The target is a dinitrogenase iron-molybdenum cofactor biosynthesis protein from Aminobacterium.

Target sequence: MRIAAAVNEPSLTSSIAERFARAPYFVILDEEGTLLETIQNPLLEQGHGAGGAAARLLSKYNIDIVIVPHVGPNAENALKLAGIKYIKAEGLTLKEALIRVKELS

Starting design, a helical minibinder of 80 residues: MEEEELERQFRRLVRRFLRKLEEGDTDAVEEILDALYIAVRRIGRENPRFAARARRILRLLERIERLLERLRRRAARRRQ

The two are predicted to dock like this:
């Protein structure tokens, strides 16, 4: 299982970013919490449609679940289209969010 | 999402793409291109018999994106 997360820093102690498409980083982890990839978000300068563009970016990485703070309708629709489930974890660290993912699996 | 629902979403996206293009709504067009990319990539991944066609369509979408970016840059220069 491949888990993505929208984070402020590429570490397990990072807070989940406040906005999915504006996260400074996306990280990809396995279900054990091993950091597999770090993606510096190329979309930070984009003024519109960022939720769909973020979902498109993640669609390239074979993601099963993405950890996000919250999602707007456009991002939600794009994730559904991509077949990526999401878990809302606003206010949590990545480590705390991973515990929630394990509880739901 | 079942294959039939994914195909229905793709057709809906194409229709909406054409409508927004006729309207000149380039922001909507670019947003729909992201969704089209996602749908076509997924169709090709989940349906091996369409993989080659999906790759061709993805290349077409990329060419359309480059064209739209060129047109946007030209429009910006004329305003200056």
């Amino acid at each position: 299982m491949r888990i993505a997360a929208a984070v402020n820093e590429p570490s397990l102690t990072s807070s989940i970013a406040e906005r999915f498409a504006r996260a400074p980083y996306f990280v990809i982890l396995d279900e054990e919490g091993t950091l597999l990839e770090t993606i510096q978000n190329p979309l930070l300068e984009q003024g519109h449609g960022a939720g769909g563009a973020a979902a498109r970016l993640l669609s390239k990485y074979n993601i099963d679940i993405v950890i996000v703070p919250h999602v707007g309708p456009n991002a939600e629709n794009a994730l559904k289209l991509a077949g990526i489930k999401y878990i809302k974890a606003e206010g949590l660290t990545l480590k705390e969010a991973l515990i929630r993912v394990k509880e739901l699996s | 999402m079942e294959e039939e629902e994914l195909e229905r979403q793709f057709r809906r996206l194409v229709r909406r793409f054409l409508r927004k293009l006729e309207e000149g709504d380039t922001d909507a067009v670019e947003e729909i291109l992201d969704a089209l990319y996602i749908a076509v990539r997924r169709i090709g991944r989940e349906n091996p018999r369409f993989a080659a066609r999906a790759r061709r369509i993805l290349r077409l979408l990329e060419r359309i994106e480059r064209l739209l970016e060129r047109l946007r840059r030209r429009a910006a220069r004329r305003r200056q």

The site spans two helical stretches of the target. One carries Ala55, Arg56, Ser59 and Lys60, the other Ala78, Lys80, Leu81 and Ala82, and a nearby loop adds His48 and Gly49. The binder meets this surface mainly through its second helix.

Every structure here, and every gain, loss or tie, is computed rather than measured. Each mutant is built on and compared with the reference, the best design so far. Substitutions are always in the binder.

## Mutant 1

Q: In the second helix, Ile38 lies against target Ala55, Arg56, Leu81 and Ala82, and Arg41 against target Lys60. Arg42 hydrogen-bonds to the target backbone at Lys80 and Leu81. Where do Ile38 to Ala, Arg41 to Tyr and Arg42 to Asn leave predicted binding?

A: Far behind the reference. No reliable bound arrangement emerges, so the loss cannot be traced to any one contact.

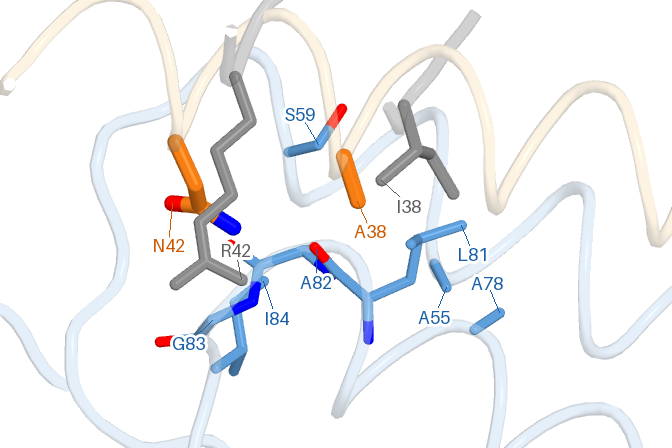
Ile38 to Ala and Arg42 to Asn overlaid on the reference pose near target Ala55, Leu81 and Ala82, with old side chains gray, new ones orange and target residues blue. Here and below, any dashes link polar atoms that lie close in one sampled model; the text counts only contacts that most of the models share.

## Mutant 2

Q: Tyr37 rests on target Arg56 and Lys60. Might Tyr37 to Asn, with Ile38 to Tyr and Arg41 to Tyr on the same contact face, be expected to bind more poorly?

A: Yes, much poorer binding is expected, and the binder cannot be placed with confidence. Tyrosine may crowd the space Ile38 fills, but the effects cannot be separated.

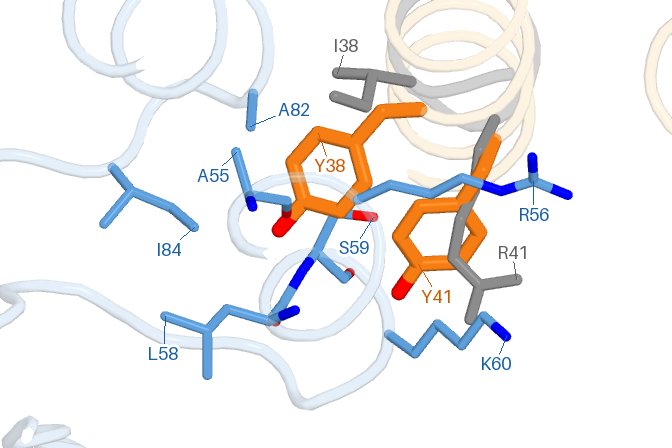
Ile38 to Tyr and Arg41 to Tyr overlaid on the reference pose near target Arg56, Ser59 and Lys60.

## Mutant 3

Q: In the second helix, Val29 has no lasting target contact, Tyr37 meets target Arg56 and Lys60, and Ala39 touches target Leu81. Would Val29 to Ala, Tyr37 to Phe and Ala39 to Val be a gain or a loss?

A: A large predicted gain, and all three are carried forward. Phe37 stays on target Arg56, Val39 stays on target Leu81, and binder Arg45 gains a hydrogen bond to the backbone of target Ser59. Valine may cover the leucine better than alanine, though no substitution can take sole credit.

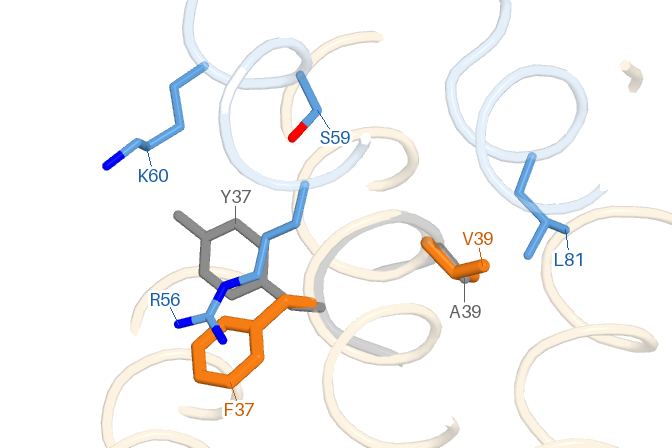
Tyr37 to Phe and Ala39 to Val with target Arg56, Lys60 and Leu81.

## Mutant 4

Q: Met1, at the binder's tip, grazes target Lys80. Asp34 forms a salt bridge with target Arg56, and Arg42 bonds to the target backbone. Can Met1 to Val, Asp34 to Glu and Arg42 to Lys be regarded as beneficial?

A: No, they are predicted to be very detrimental, leaving no dependable model of the complex. The charges are preserved, which suggests that side-chain length and hydrogen-bond geometry also matter.

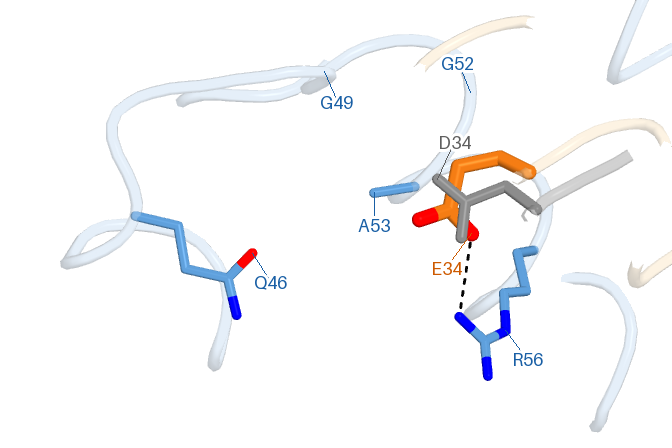
Asp34 to Glu with target Gly52, Ala53 and Arg56.

## Mutant 5

Q: Ala35, in the second helix, only brushes target Leu81. Should Ala35 to Leu be considered a downgrade?

A: No, it is a predicted upgrade and joins the reference. Leu35 settles against both Ala78 and Leu81 of the target, probably burying nonpolar surface that alanine is too short to reach.

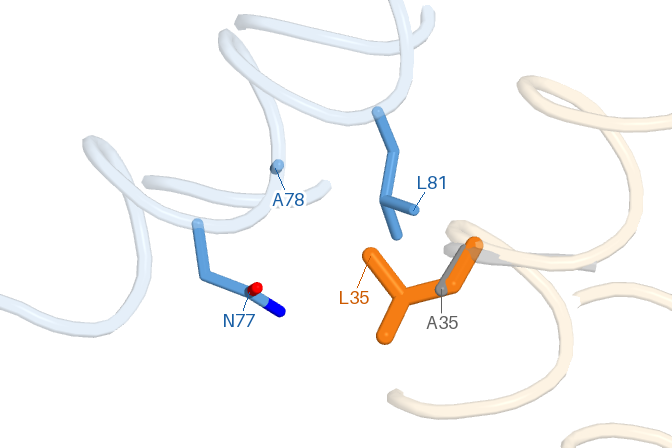
Ala35 to Leu with target Asn77, Ala78 and Leu81.

## Mutant 6

Q: Asp27, early in the second helix, touches and hydrogen-bonds to target His48. Is Asp27 to Thr likely to harm binding?

A: No, it is predicted to be neutral, and the reference stays. Thr27 keeps the contact without the bond, while binder Glu31 gains a hydrogen bond to the backbone of target Gly49, which may compensate.

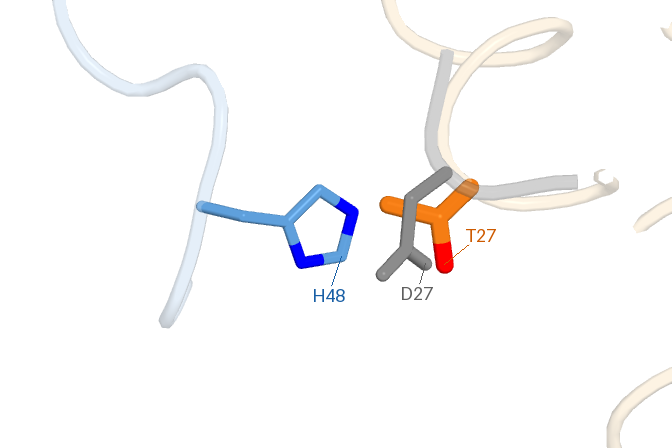
Asp27 to Thr with target His48.

## Mutant 7

Q: Glu31 bonds to target His48, Ile38 spans both target helices, and Arg41 touches target Lys60. Where does a mutant with Glu31 to Asp, Ile38 to Ala and Arg41 to Tyr stand?

A: Level with the reference in predicted binding, so it is not kept. Asp31 retains the bond, but Ala38 reaches only target Ala82. Tyr41 lies on target Ser59 and Lys60, and binder Arg45 gains a bond to target Asn62, perhaps offsetting the lost packing.

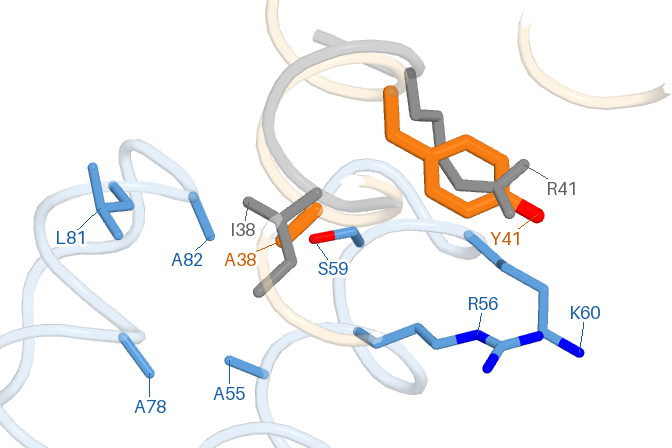
Ile38 to Ala and Arg41 to Tyr with target Ser59, Lys60 and Ala82.

## Mutant 8

Q: Gln9, in the first helix, touches target Leu81, and Arg41 meets target Lys60. Arg42 engages target Lys80, Leu81 and Ala82. Might Gln9 to Ser, Arg41 to Tyr and Arg42 to Asn weaken binding?

A: Yes, far poorer binding is expected. Tyr41 still meets target Lys60, but Ser9 scarcely reaches target Leu81, and Asn42 keeps only the bond to that leucine's backbone. A looser hold on this helix end is a plausible cause.

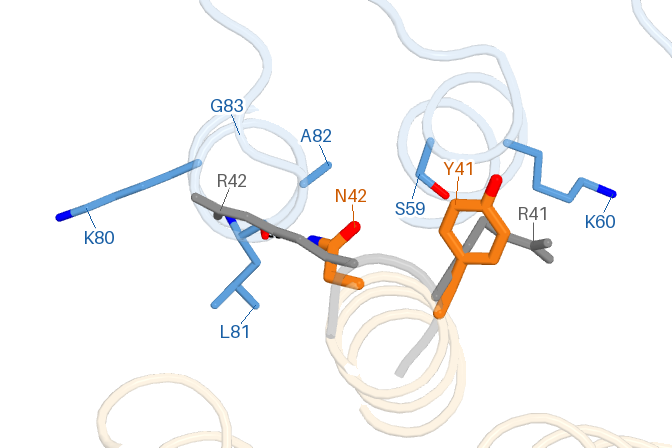
Arg42 to Asn and Arg41 to Tyr with target Lys60, Lys80, Leu81 and Ala82.

## Mutant 9

Q: Glu31 contacts target His48 and Gly49, while the binder's third-helix Ala51 and Ile57 make no regular contact. Would Glu31 to Asp, Ala51 to Arg and Ile57 to Thr be a gain or a loss?

A: Neither one, by prediction, and none is kept. Asp31 loses target Gly49 but still bonds to target His48, and the other two remain outside the interface, which probably explains the tie.

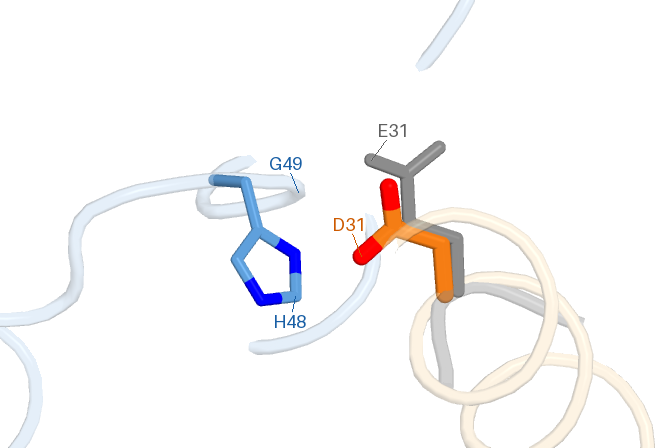
Glu31 to Asp with target His48 and Gly49.

## Mutant 10

Q: Glu69, in the third helix, has no persistent target partner. Can Glu69 to Lys be regarded as beneficial?

A: No, it is computed to be inconsequential and is dropped. Lysine finds no partner either, so the reversed charge is probably too remote to matter.

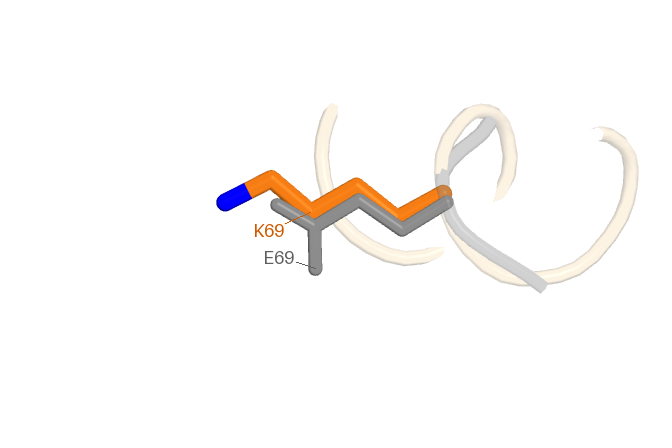
Glu69 to Lys, with no target residue near enough to draw.

## Mutant 11

Q: Glu31 bonds to target His48, its neighbor Ile32 makes no sustained target contact, and Ile38 bridges the target helices. Are Glu31 to Asp, Ile32 to Ala and Ile38 to Ala a downgrade?

A: Yes, a predicted downgrade. Asp31 keeps its bond, Ala32 stays off the target, and Ala38 touches only target Ala82. The lost packing may go uncompensated without the Tyr41 of mutant 7, although trimming Ile32 could also contribute.

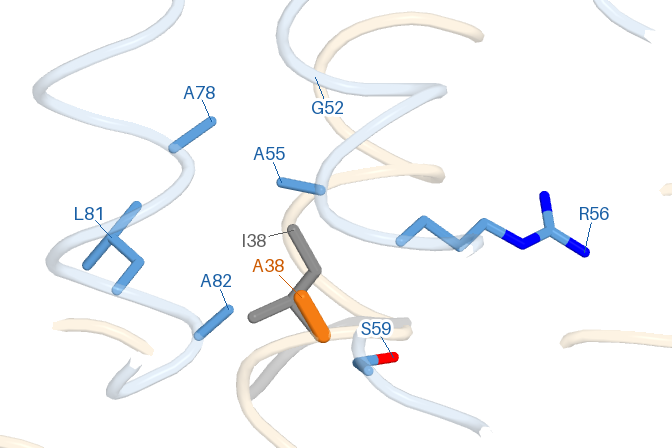
Ile38 to Ala with target Ala55, Arg56, Leu81 and Ala82.

## Mutant 12

Q: Arg41 leans on target Lys60, Arg42 bonds to the target backbone at Lys80 and Leu81, and Arg45 does so at Ser59. Are Arg41 to Glu, Arg42 to Ile and Arg45 to His likely to be harmful?

A: Yes, severe harm is predicted, and the binder's placement becomes uncertain. Isoleucine's side chain cannot hydrogen-bond and histidine is shorter than arginine, so lost backbone bonds may be responsible.

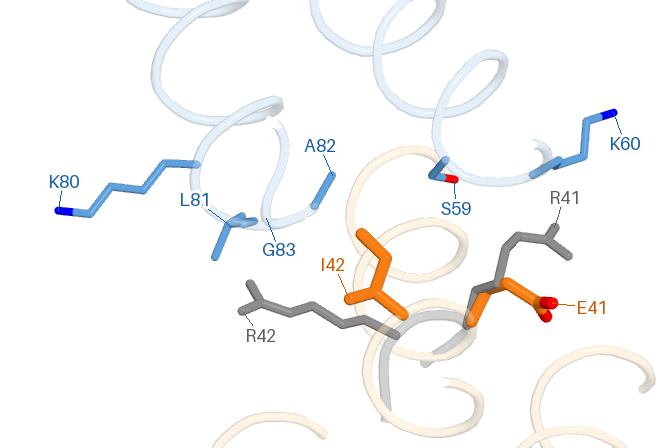
Arg42 to Ile and Arg41 to Glu overlaid on the reference pose near target Lys60, Lys80 and Leu81.

## Mutant 13

Q: Ile38 sits among target Ala55, Arg56, Leu81 and Ala82. Where does Ile38 to Ala stand on its own?

A: Behind the reference in predicted binding. Only the contact with target Ala82 survives. This isolates the cost of the substitution, and suggests that isoleucine fills a hollow that a methyl group leaves largely empty.

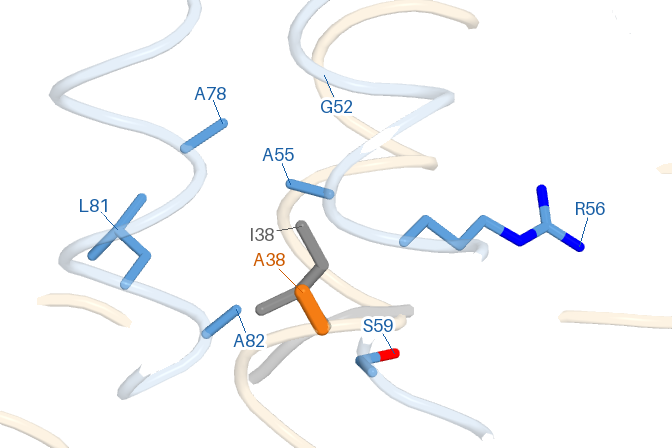
Ile38 to Ala among target Ala55, Arg56, Leu81 and Ala82.

## Mutant 14

Q: Glu31 contacts the target loop, Ile38 occupies that hollow, and Arg41 meets target Lys60. Might Glu31 to His, Ile38 to Gly and Arg41 to Trp give poorer binding?

A: Yes, much poorer binding is expected, with no trustworthy bound structure to inspect. Glycine removes the side chain and tends to destabilize helices, but the other substitutions may share the blame.

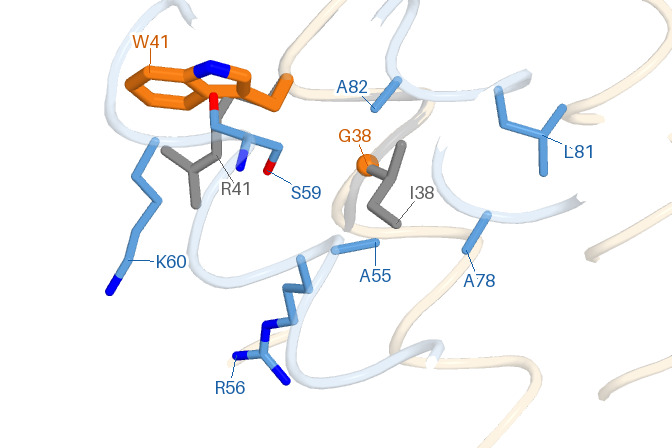
Ile38 to Gly and Arg41 to Trp overlaid on the reference pose near target Arg56, Lys60 and Leu81.

## Mutant 15

Q: Phe37 lies against target Arg56. Would Phe37 to Trp be a gain or a loss?

A: Neither is predicted, so Phe37 stays. Tryptophan reaches target Lys60 as well, and binder Glu31, Arg41 and Arg45 gain hydrogen bonds to target Gly49, Ser59 and Asn62, respectively. The contacts do not explain why these additions bring no benefit.

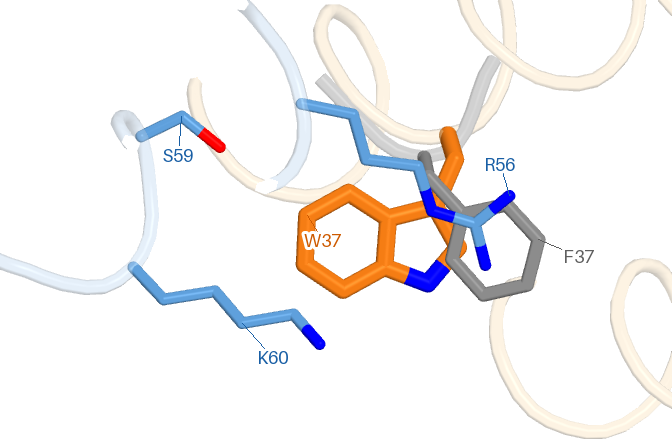
Phe37 to Trp with target Arg56, Ser59 and Lys60.

## Mutant 16

Q: Arg42 bonds to the backbone of target Lys80 and Leu81 and touches target Ala82. Can Arg42 to His be regarded as beneficial?

A: No, it is modelled as inconsequential and is not adopted. Histidine loses the bond to target Lys80 but keeps the other interactions, which apparently suffice. Asn42 in mutant 8 also loses target Ala82, though other substitutions cloud that comparison.

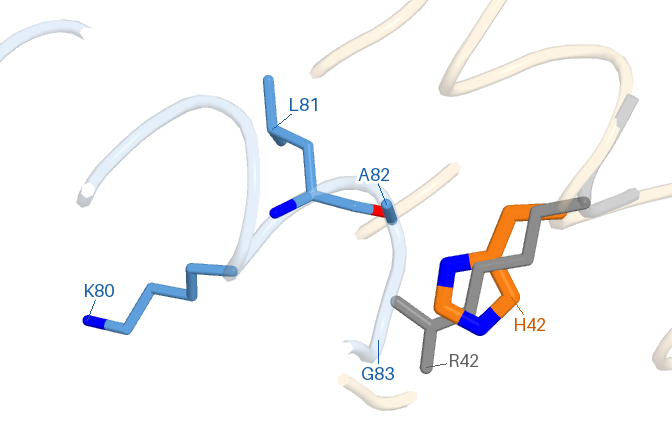
Arg42 to His with target Lys80, Leu81 and Ala82.

## Mutant 17

Q: Glu30, in the second helix, hydrogen-bonds to target His48. Should Glu30 to Ser be considered a downgrade?

A: No, the prediction is a lateral move, and Glu30 stays. Serine makes no stable target contact. The bond may be dispensable because binder Asp27 and Glu31 also engage that histidine.

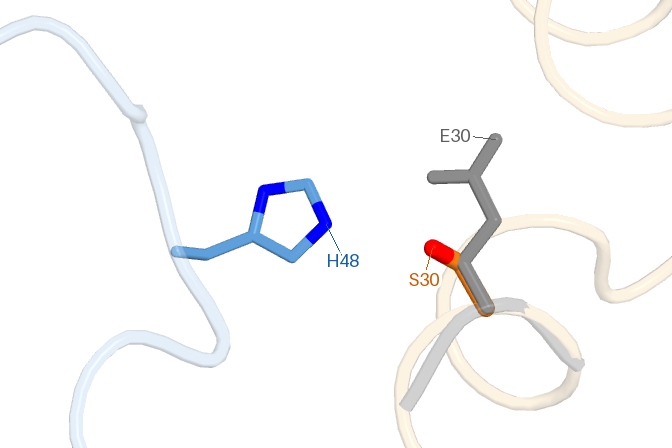
Glu30 to Ser with target His48.

## Mutant 18

Q: Val39 rests against target Leu81. Is Val39 to Arg likely to be harmful?

A: Yes, it is predicted to be very harmful. Arginine still touches the leucine, but binder Gln9 no longer does. A long, charged side chain probably suits this nonpolar spot poorly and disturbs the neighboring packing.

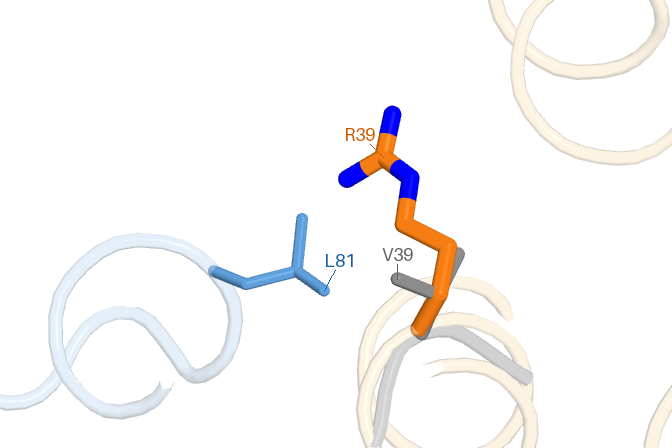
Val39 to Arg with target Leu81.

## Mutant 19

Q: Leu35 covers target Ala78 and Leu81. Where does Leu35 to Met stand?

A: Behind the reference in predicted binding. Methionine keeps target Leu81 but loses target Ala78, which binder Ile38 now touches. Both side chains are nonpolar, so leucine's branched shape probably fits better than the flexible methionine.

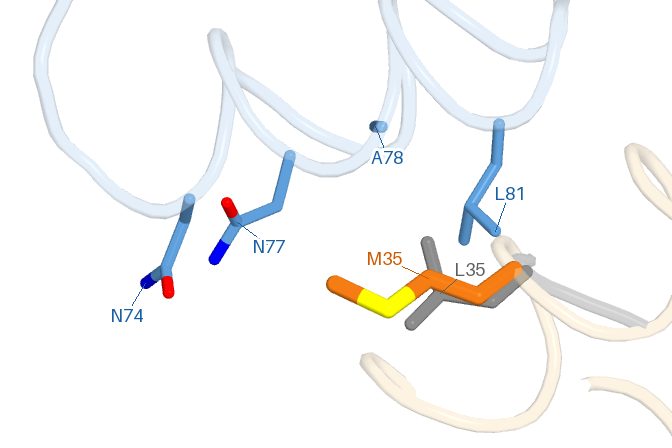
Leu35 to Met with target Asn77, Ala78 and Leu81.

## The resulting design

The best design is mutant 5, predicted to bind far better than the start. It carries Val29 to Ala, Ala35 to Leu, Tyr37 to Phe and Ala39 to Val.

Final sequence: MEEEELERQFRRLVRRFLRKLEEGDTDAAEEILDLLFIVVRRIGRENPRFAARARRILRLLERIERLLERLRRRAARRRQ

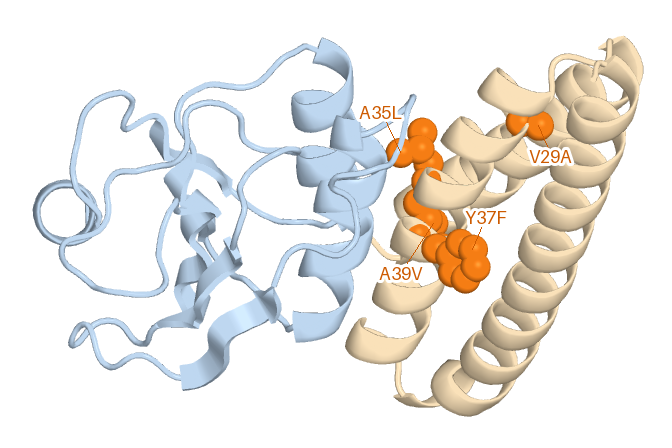
The final complex, with the target pale blue, the binder pale orange and side chains that differ from the start as orange spheres.

## What the target wants

The predictions favor a helix with a nonpolar center facing target Ala55, Ala78, Leu81 and Ala82. Branched side chains serve well here: leucine at binder position 35, isoleucine at 38 and valine at 39. Beside them, phenylalanine or tryptophan at 37 lies on target Arg56. Binder Asp34 and Glu65 form salt bridges with that arginine, although neither is tested alone.

The edges are polar. Binder position 42 appears to want a hydrogen-bond donor that reaches the backbone of target Leu81 while touching target Ala82, as arginine and histidine do. Binder Arg41 and Arg45 meet target Lys60 and Ser59. At the other edge, binder Asp27, Glu30 and Glu31 share target His48, and each tolerates the small polar replacement tried.

The predictions argue against shrinking binder position 38, or placing methionine at 35 or arginine at 39. They also disfavor replacing the arginines at 41, 42 and 45 together, and show no benefit from the third-helix substitutions tried outside the interface.